Engineer: What surface of the target does this binder cover?

Analyst: Mainly a helix and the following loop on 60S ribosomal protein L38 from flowering plants, where leucines lie among lysines and arginines, plus part of a second helix. The structures and outcomes here are all computed predictions, with no binding measured.

Engineer: The target sequence is: MPKQIHEIKDFLLTARRKDARSVRIKRTKDAVKFKVRCSRYLYTLCVHDTDKANKLKQSLPPGLNVQEV

The starting binder, a nanobody, is: QVQLVESGGGSVQPGESLRLSCQASGRGFSPDLMAWYRQAPGKQRELVARILKNGDTDYGDSAWGRFTISRDNTRNTVYLQMTSLNVEDTAVYYCNGELLDVGPDIIYTSYWGRGTQVTVSS

Backbone model:
Amino acid sequence: MPKQIHEIKDFLLTARRKDARSVRIKRTKDAVKFKVRCSRYLYTLCVHDTDKANKLKQSLPPGLNVQEV
Amino acid sequence: QVQLVESGGGSVQPGESLRLSCQASGRGFSPDLMAWYRQAPGKQRELVARILKNGDTDYGDSAWGRFTISRDNTRNTVYLQMTSLNVEDTAVYYCNGELLDVGPDIIYTSYWGRGTQVTVSS
Repeated sequence: MPKQIHEIKDFLLTARRKDARSVRIKRTKDAVKFKVRCSRYLYTLCVHDTDKANKLKQSLPPGLNVQEV
Repeated sequence: QVQLVESGGGSVQPGESLRLSCQASGRGFSPDLMAWYRQAPGKQRELVARILKNGDTDYGDSAWGRFTISRDNTRNTVYLQMTSLNVEDTAVYYCNGELLDVGPDIIYTSYWGRGTQVTVSS
């Protein structure tokens, strides 16, 4: 079940959870969407600033499977 | 300067309980995430329990159903209540705190305590 996250900090903390398995990144015209898959929920963050999105991608926890689509 | 100080470790018999405490000190220090890890001899350090500032908790497989992490924001302290202890729980237990700073750059800072020994033996 998808859940919306509104802040980069909350997304990064969610990605640090033990049950976080993968992150999918999708770039659109207006935003970059980050989705972290956890056991029960898919958590989604929309980032409208490309520089912030690039920094967020580089800051994802090591060992997490990251896929850009 | 920032310090994490563990207490409450000791020797107990199987089936007994212990409560570990970790006090974070340092003016203005309020970690986004606090965790307990443990390391038994010859094994890698493993997550026991984690609590985020918003109260969300996450537990390692070894803690399942027996351990409870909690946080007292007024004392800036995190606790690990351990019940039904067995010999496999024997390890050094480490307190971990992480600060995540999201500004022009994204910076993780990780702080570790020195550890407290827990020994479970007959």

Numbering is sequential along each chain, not by an antibody scheme. Each step changes the template, the best design so far. Does Leu100 to Val improve or worsen binding?

Analyst: It greatly improves predicted binding and becomes the template. This CDR3 residue keeps its backbone hydrogen bond to target Lys9 and its packing against Lys9 and Leu13, but leaves Leu12. Binder Leu33 and Arg50 now reach target Leu13, and binder Asp56 bonds to target Tyr43. The shorter side chain may let neighboring loops settle better.

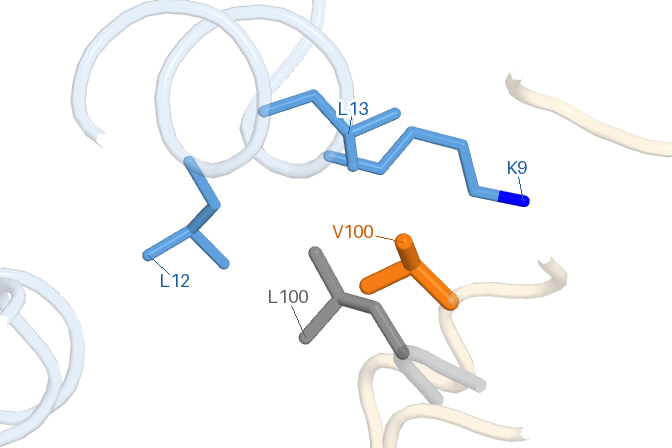
Leu100 to Val, with the old side chain gray, the new one orange, and target Lys9, Leu12 and Leu13 blue. Each close-up shows one of several predicted models, with close polar atoms joined by dashes; the text goes by what most predictions agree on, which may be fewer bonds.

Engineer: Are Arg50 to His, Pro104 to Gly and Tyr108 to Phe together a gain or a loss?

Analyst: A large predicted loss. In CDR3, Gly104 keeps the backbone bond to target Lys55, and Phe108 adds target Leu12. In CDR2, however, position 50 loses its hydrogen bond to target Leu13's backbone. The pose shifts, separating binder Leu52 from target Leu13, and binder Asp56 from target Arg17 and Tyr43.

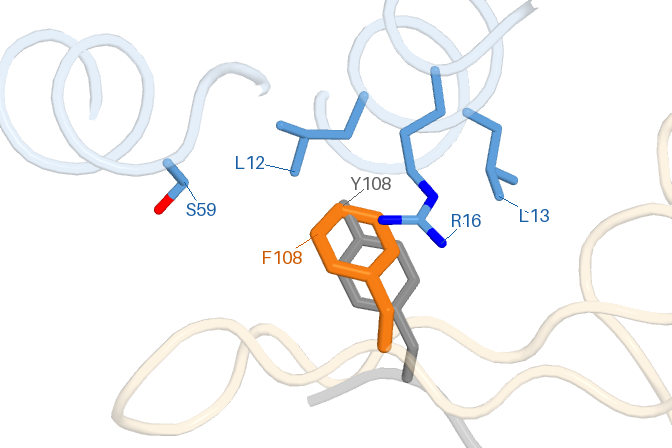
Tyr108 to Phe, with target Leu12, Leu13, Arg16 and Ser59.

Engineer: Do Asp56 to Pro, Asp105 to Thr and Ile106 to Lys make it bind better?

Analyst: No, predicted binding is far worse, with no reliable placement. In the template, Asp56 forms a salt bridge with target Arg17, and Ile106 rests on target Leu12. Removing acids and adding lysine plausibly suits this positive surface poorly, though no single change can be blamed.

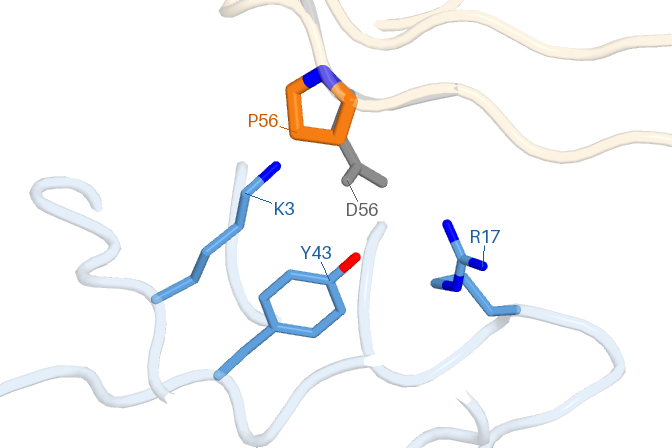
Asp56 to Pro, laid onto the template's pose, with target Lys3, Arg17 and Tyr43.

Engineer: Does Arg50 to His alone damage binding?

Analyst: It does; modelled binding suffers badly. Histidine still lies against target Arg17 but loses the bond to target Leu13's backbone, presumably for lack of reach. The pose shifts and loses the same contacts as in the earlier His50 combination, so on this template the change is enough to do the harm.

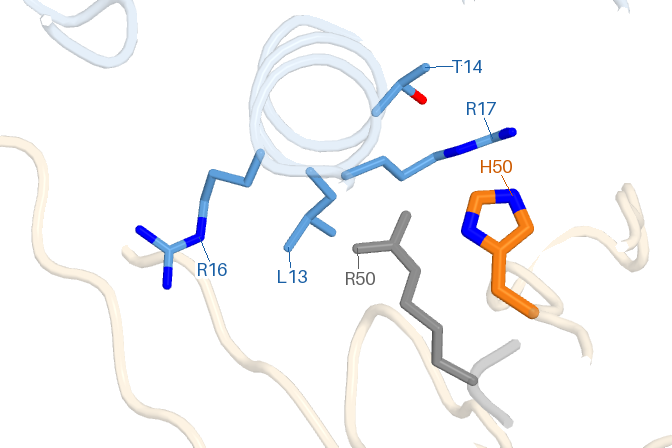
Arg50 to His, with target Leu13, Thr14, Arg16 and Arg17.

Engineer: Tighter or looser after Asp32 to Arg, Gly103 to Arg and Tyr108 to Gly?

Analyst: Far looser in the prediction, and no dependable pose emerges. The changes remove CDR1's salt bridge to target Lys9 and the ring against target Arg16. The added arginines may also be repelled by the target's lysines.

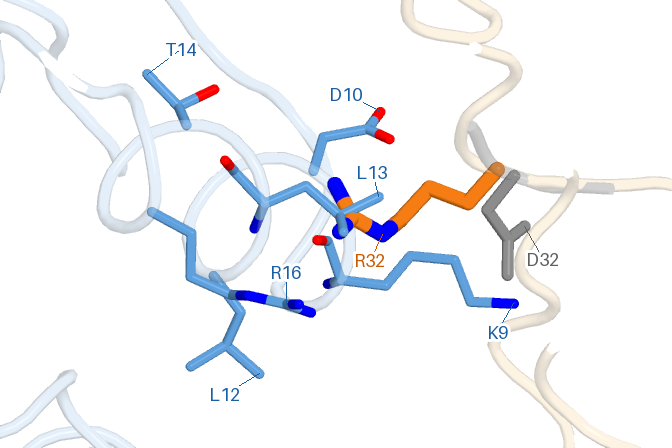
Asp32 to Arg, laid onto the template's pose, with target Lys9, Asp10 and Leu13 among the residues drawn.

Engineer: Does Ile106 to Ala improve or worsen binding?

Analyst: It sharply worsens predicted binding. Isoleucine packs against target Leu12, whereas alanine only grazes Leu12 and Ser59, and binder Pro104 loses its backbone bond to target Lys55. Hydrophobic bulk here probably braces CDR3.

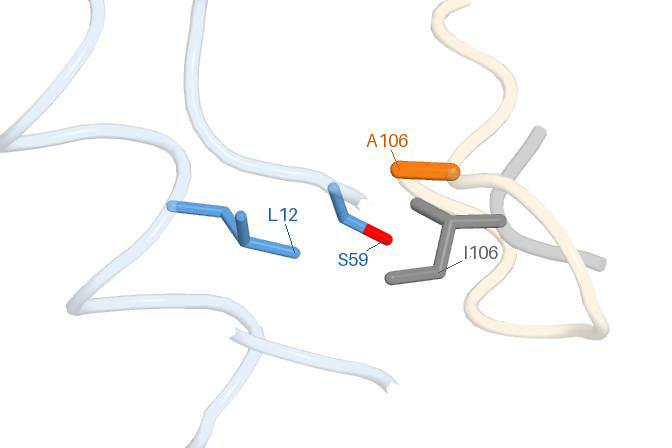
Ile106 to Ala, with target Leu12 and Ser59.

Engineer: Is combining Leu33 to Ser, Arg50 to His and Tyr108 to Phe a gain or a loss?

Analyst: A predicted gain, and all three enter the template. Ser33 in CDR1 still touches target Leu13, and Phe108 spans target Leu12 and Arg16. The pose shifts: binder Asp56 releases target Arg17 and Tyr43, while framework Tyr37 meets target Lys18 and bonds to its backbone. His50's effect thus seems to depend on its neighbors. The smaller Ser33 may permit the new fit, but this step doesn't isolate it.

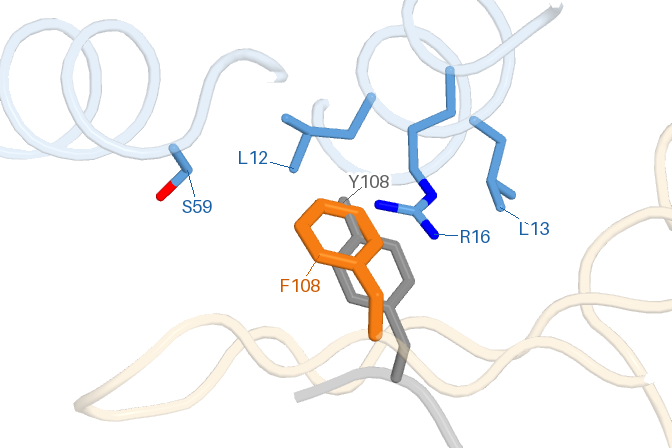
Tyr108 to Phe, beside target Leu12, Leu13, Arg16 and Ser59.

Engineer: Do Pro104 to Gly, Asp105 to Thr and Phe108 to Val make it bind better?

Analyst: Yes, predicted binding goes up, and this becomes the template. Val108 keeps target Leu12 and Arg16, so those contacts need no ring, and binder Glu98 gains target Leu13. Yet Gly104 loses the backbone bond to target Lys55, Thr105 has no lasting contact, and binder Ile106 leaves target Leu12. The contacts don't clearly explain the gain.

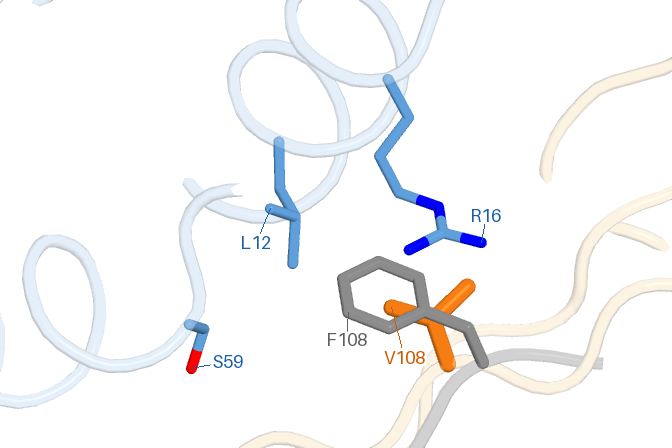
Phe108 to Val, with target Leu12, Arg16 and Ser59.

Engineer: Do Asp32 to Gln, Leu52 to Lys and Gly104 to Glu damage binding?

Analyst: They do; computed binding suffers. Gln32 gains a hydrogen bond to target Asp10, and Glu104 only brushes target Lys55. Binder positions 52 and 33 both lose target Leu13, and uncovering that leucine may outweigh the new contacts.

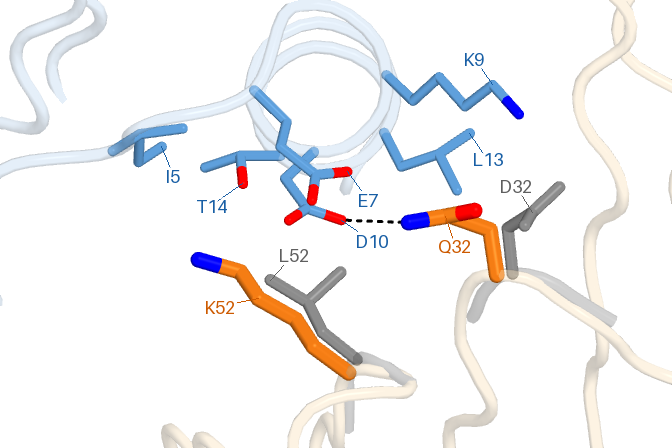
Asp32 to Gln and Leu52 to Lys, with target residues including Lys9, Asp10 and Leu13.

Engineer: Tighter or looser after Asp58 to Glu?

Analyst: Looser, as modelled. Asp58 in CDR2 pairs with target Arg17 and Arg40, lies against Tyr41 and bonds to Tyr43. Glutamate trades the Arg17 salt bridge for one with target Lys3, and binder Glu98 loses target Leu13. The charge is unchanged, so the shorter reach seems to fit better.

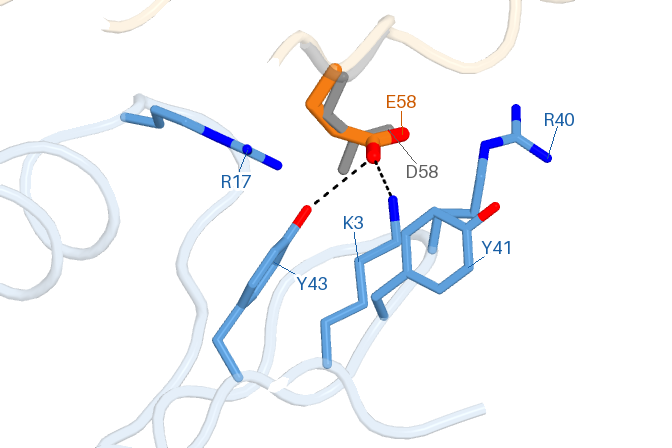
Asp58 to Glu, with target Lys3, Arg17, Arg40, Tyr41 and Tyr43.

Engineer: Does Ser33 to Thr improve or worsen binding?

Analyst: It worsens predicted binding. Threonine still touches target Leu13, but binder Leu52 no longer does. The extra methyl group may crowd that shared patch.

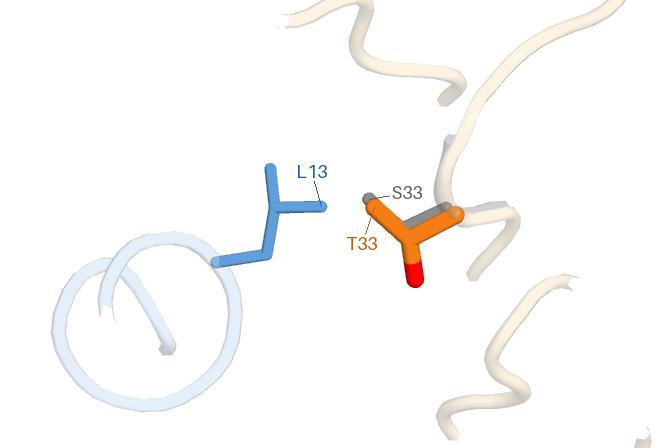
Ser33 to Thr, with target Leu13.

Engineer: Are Ser33 to Lys, Glu98 to Met and Val102 to Gln a gain or a loss?

Analyst: A large predicted loss, leaving the binder's placement uncertain. Methionine cannot keep Glu98's salt bridge to target Arg16, lysine brings charge to a position facing target Leu13, and glutamine replaces a compact side chain against target Lys9. Any of these could contribute.

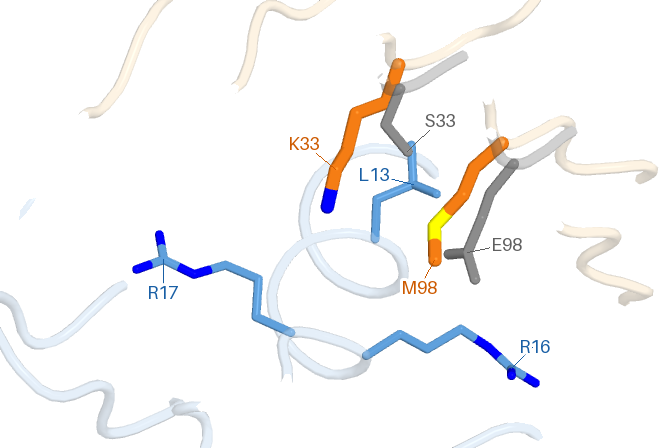
Glu98 to Met and Ser33 to Lys, with target Leu13, Arg16 and Arg17.

Engineer: Does Leu52 to Lys by itself make it bind better?

Analyst: No, it is predicted to bind far worse. Lysine stays against target Asp10 and adds a hydrogen bond to Thr14, but gives up Leu13. A polar bond apparently cannot replace that leucine-to-leucine packing.

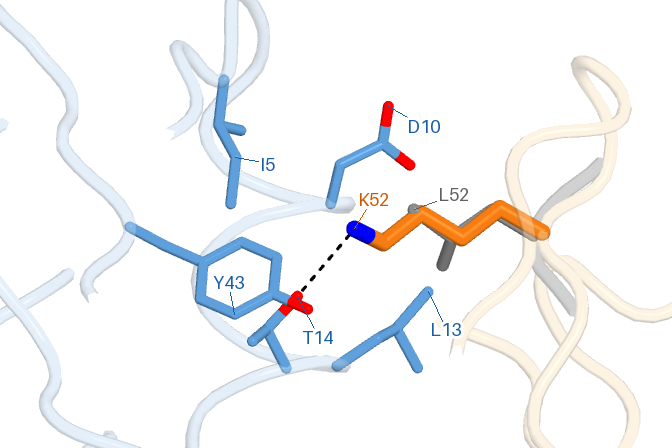
Leu52 to Lys, with target residues including Asp10, Leu13 and Thr14.

Engineer: Do Ser33 to Leu, His50 to Arg and Leu52 to Phe damage binding?

Analyst: They do, severely, in the prediction. The pose shifts: Leu33 meets target Arg16 instead of Leu13, Arg50 bonds to that arginine's backbone, and Phe52 spreads over target Leu13, Arg16 and Arg17. Binder Tyr37 loses target Lys18. Together, the larger side chains may push the binder out of position.

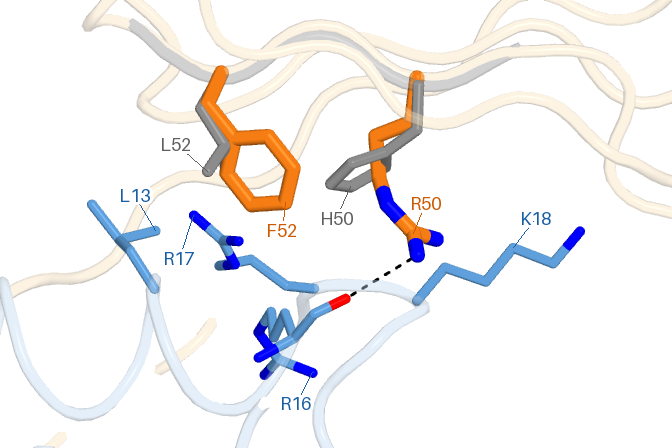
Leu52 to Phe and His50 to Arg, with the old binder laid onto the new pose beside target Leu13, Arg16, Arg17 and Lys18.

Engineer: Tighter or looser after Gly103 to Gln?

Analyst: Neither, really, as computed, so the template keeps glycine. Gln103 makes no stable target contact, but the backbone bond to target Lys55 passes to binder Gly104, which may compensate.

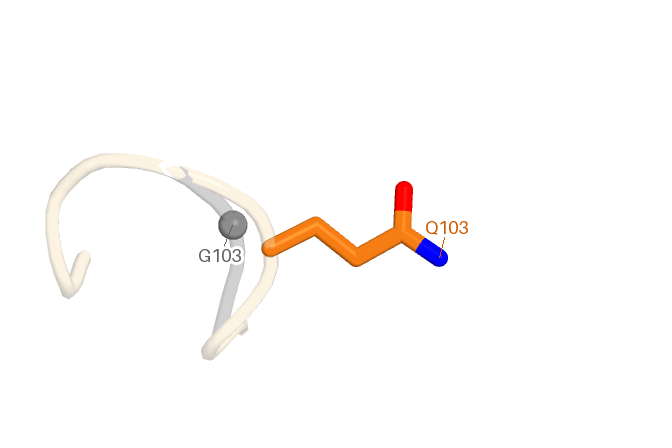
Gly103 to Gln, with no target residue close enough to draw.

Engineer: Do Asn54 to Phe, Tyr59 to Val and Ile106 to Val improve or worsen binding?

Analyst: They worsen predicted binding. In CDR2, Phe54 loses a glancing contact with target Asp10, while Val59 gains a backbone bond to target Arg40. Val106 keeps target Lys55 and Ser59, and binder Glu98 loses target Leu13. These contacts don't single out a cause.

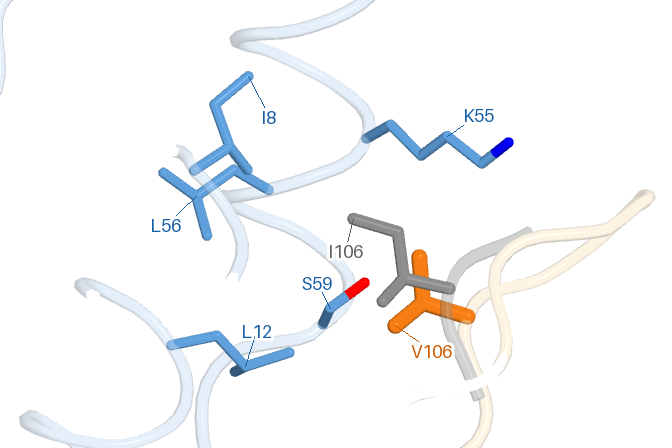
Ile106 to Val, with target residues including Leu12, Lys55 and Ser59.

Engineer: Is Leu52 to Tyr a gain or a loss?

Analyst: A predicted loss. Like lysine, tyrosine keeps target Asp10 and bonds to Thr14 but loses Leu13, again suggesting that covering this leucine matters more than the hydrogen bond.

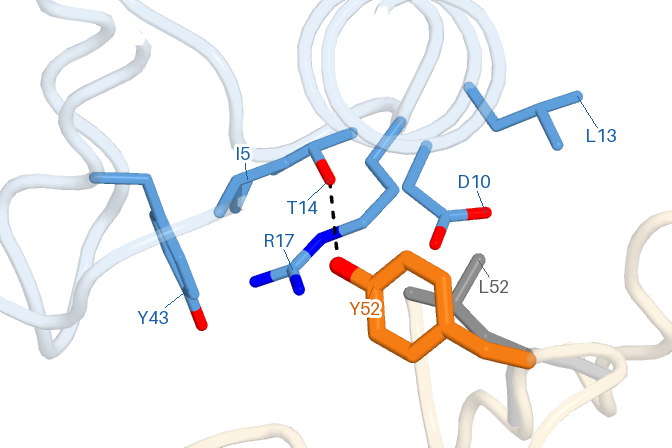
Leu52 to Tyr, with target residues including Asp10, Leu13 and Thr14.

Engineer: Which design comes out best overall?

Analyst: The one carrying Leu33 to Ser, Arg50 to His, Leu100 to Val, Pro104 to Gly, Asp105 to Thr and Tyr108 to Val. It is predicted to bind far better than the start, with a confidently modelled interface.

Its sequence is: QVQLVESGGGSVQPGESLRLSCQASGRGFSPDSMAWYRQAPGKQRELVAHILKNGDTDYGDSAWGRFTISRDNTRNTVYLQMTSLNVEDTAVYYCNGELVDVGGTIIVTSYWGRGTQVTVSS

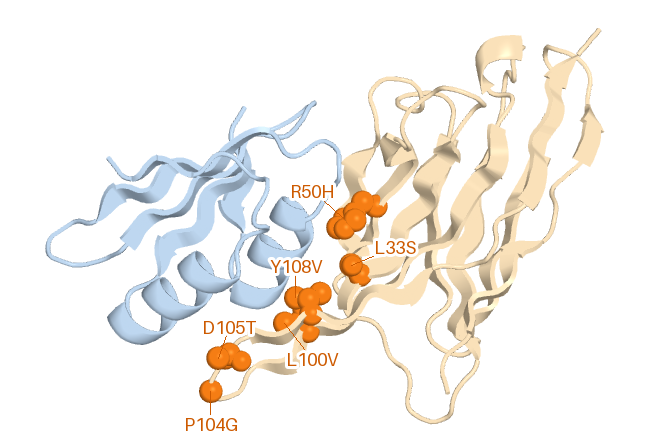
The whole final complex, with the target pale blue, the binder pale orange, and side chains that differ from the start as orange spheres.

Engineer: So what does this target want from a binder?

Analyst: The predictions favor compact side chains around target Lys9, Leu12 and Leu13: valines at binder positions 100, 102 and 108, leucine at 52 and a small serine at 33. Binder position 106, which ends up against target Lys55 and Ser59, seems to need isoleucine's bulk.

Around that patch, they favor acids facing arginines, with binder Glu98 at target Arg16 and the short Asp58 at target Arg17 and Arg40. Binder His50 and Tyr37 hold target Arg17 and Lys18 respectively, though histidine is favored only alongside other changes. Single changes support the choices at 33, 52, 58, 100 and 106, and show that 103 tolerates glutamine; the rest is inferred from combinations and contacts.

The predictions disfavor polar-tipped replacements for Leu52, enlarging Ser33, lengthening Asp58, trimming Ile106, and combinations that remove acids while adding positive charge against this already positive surface.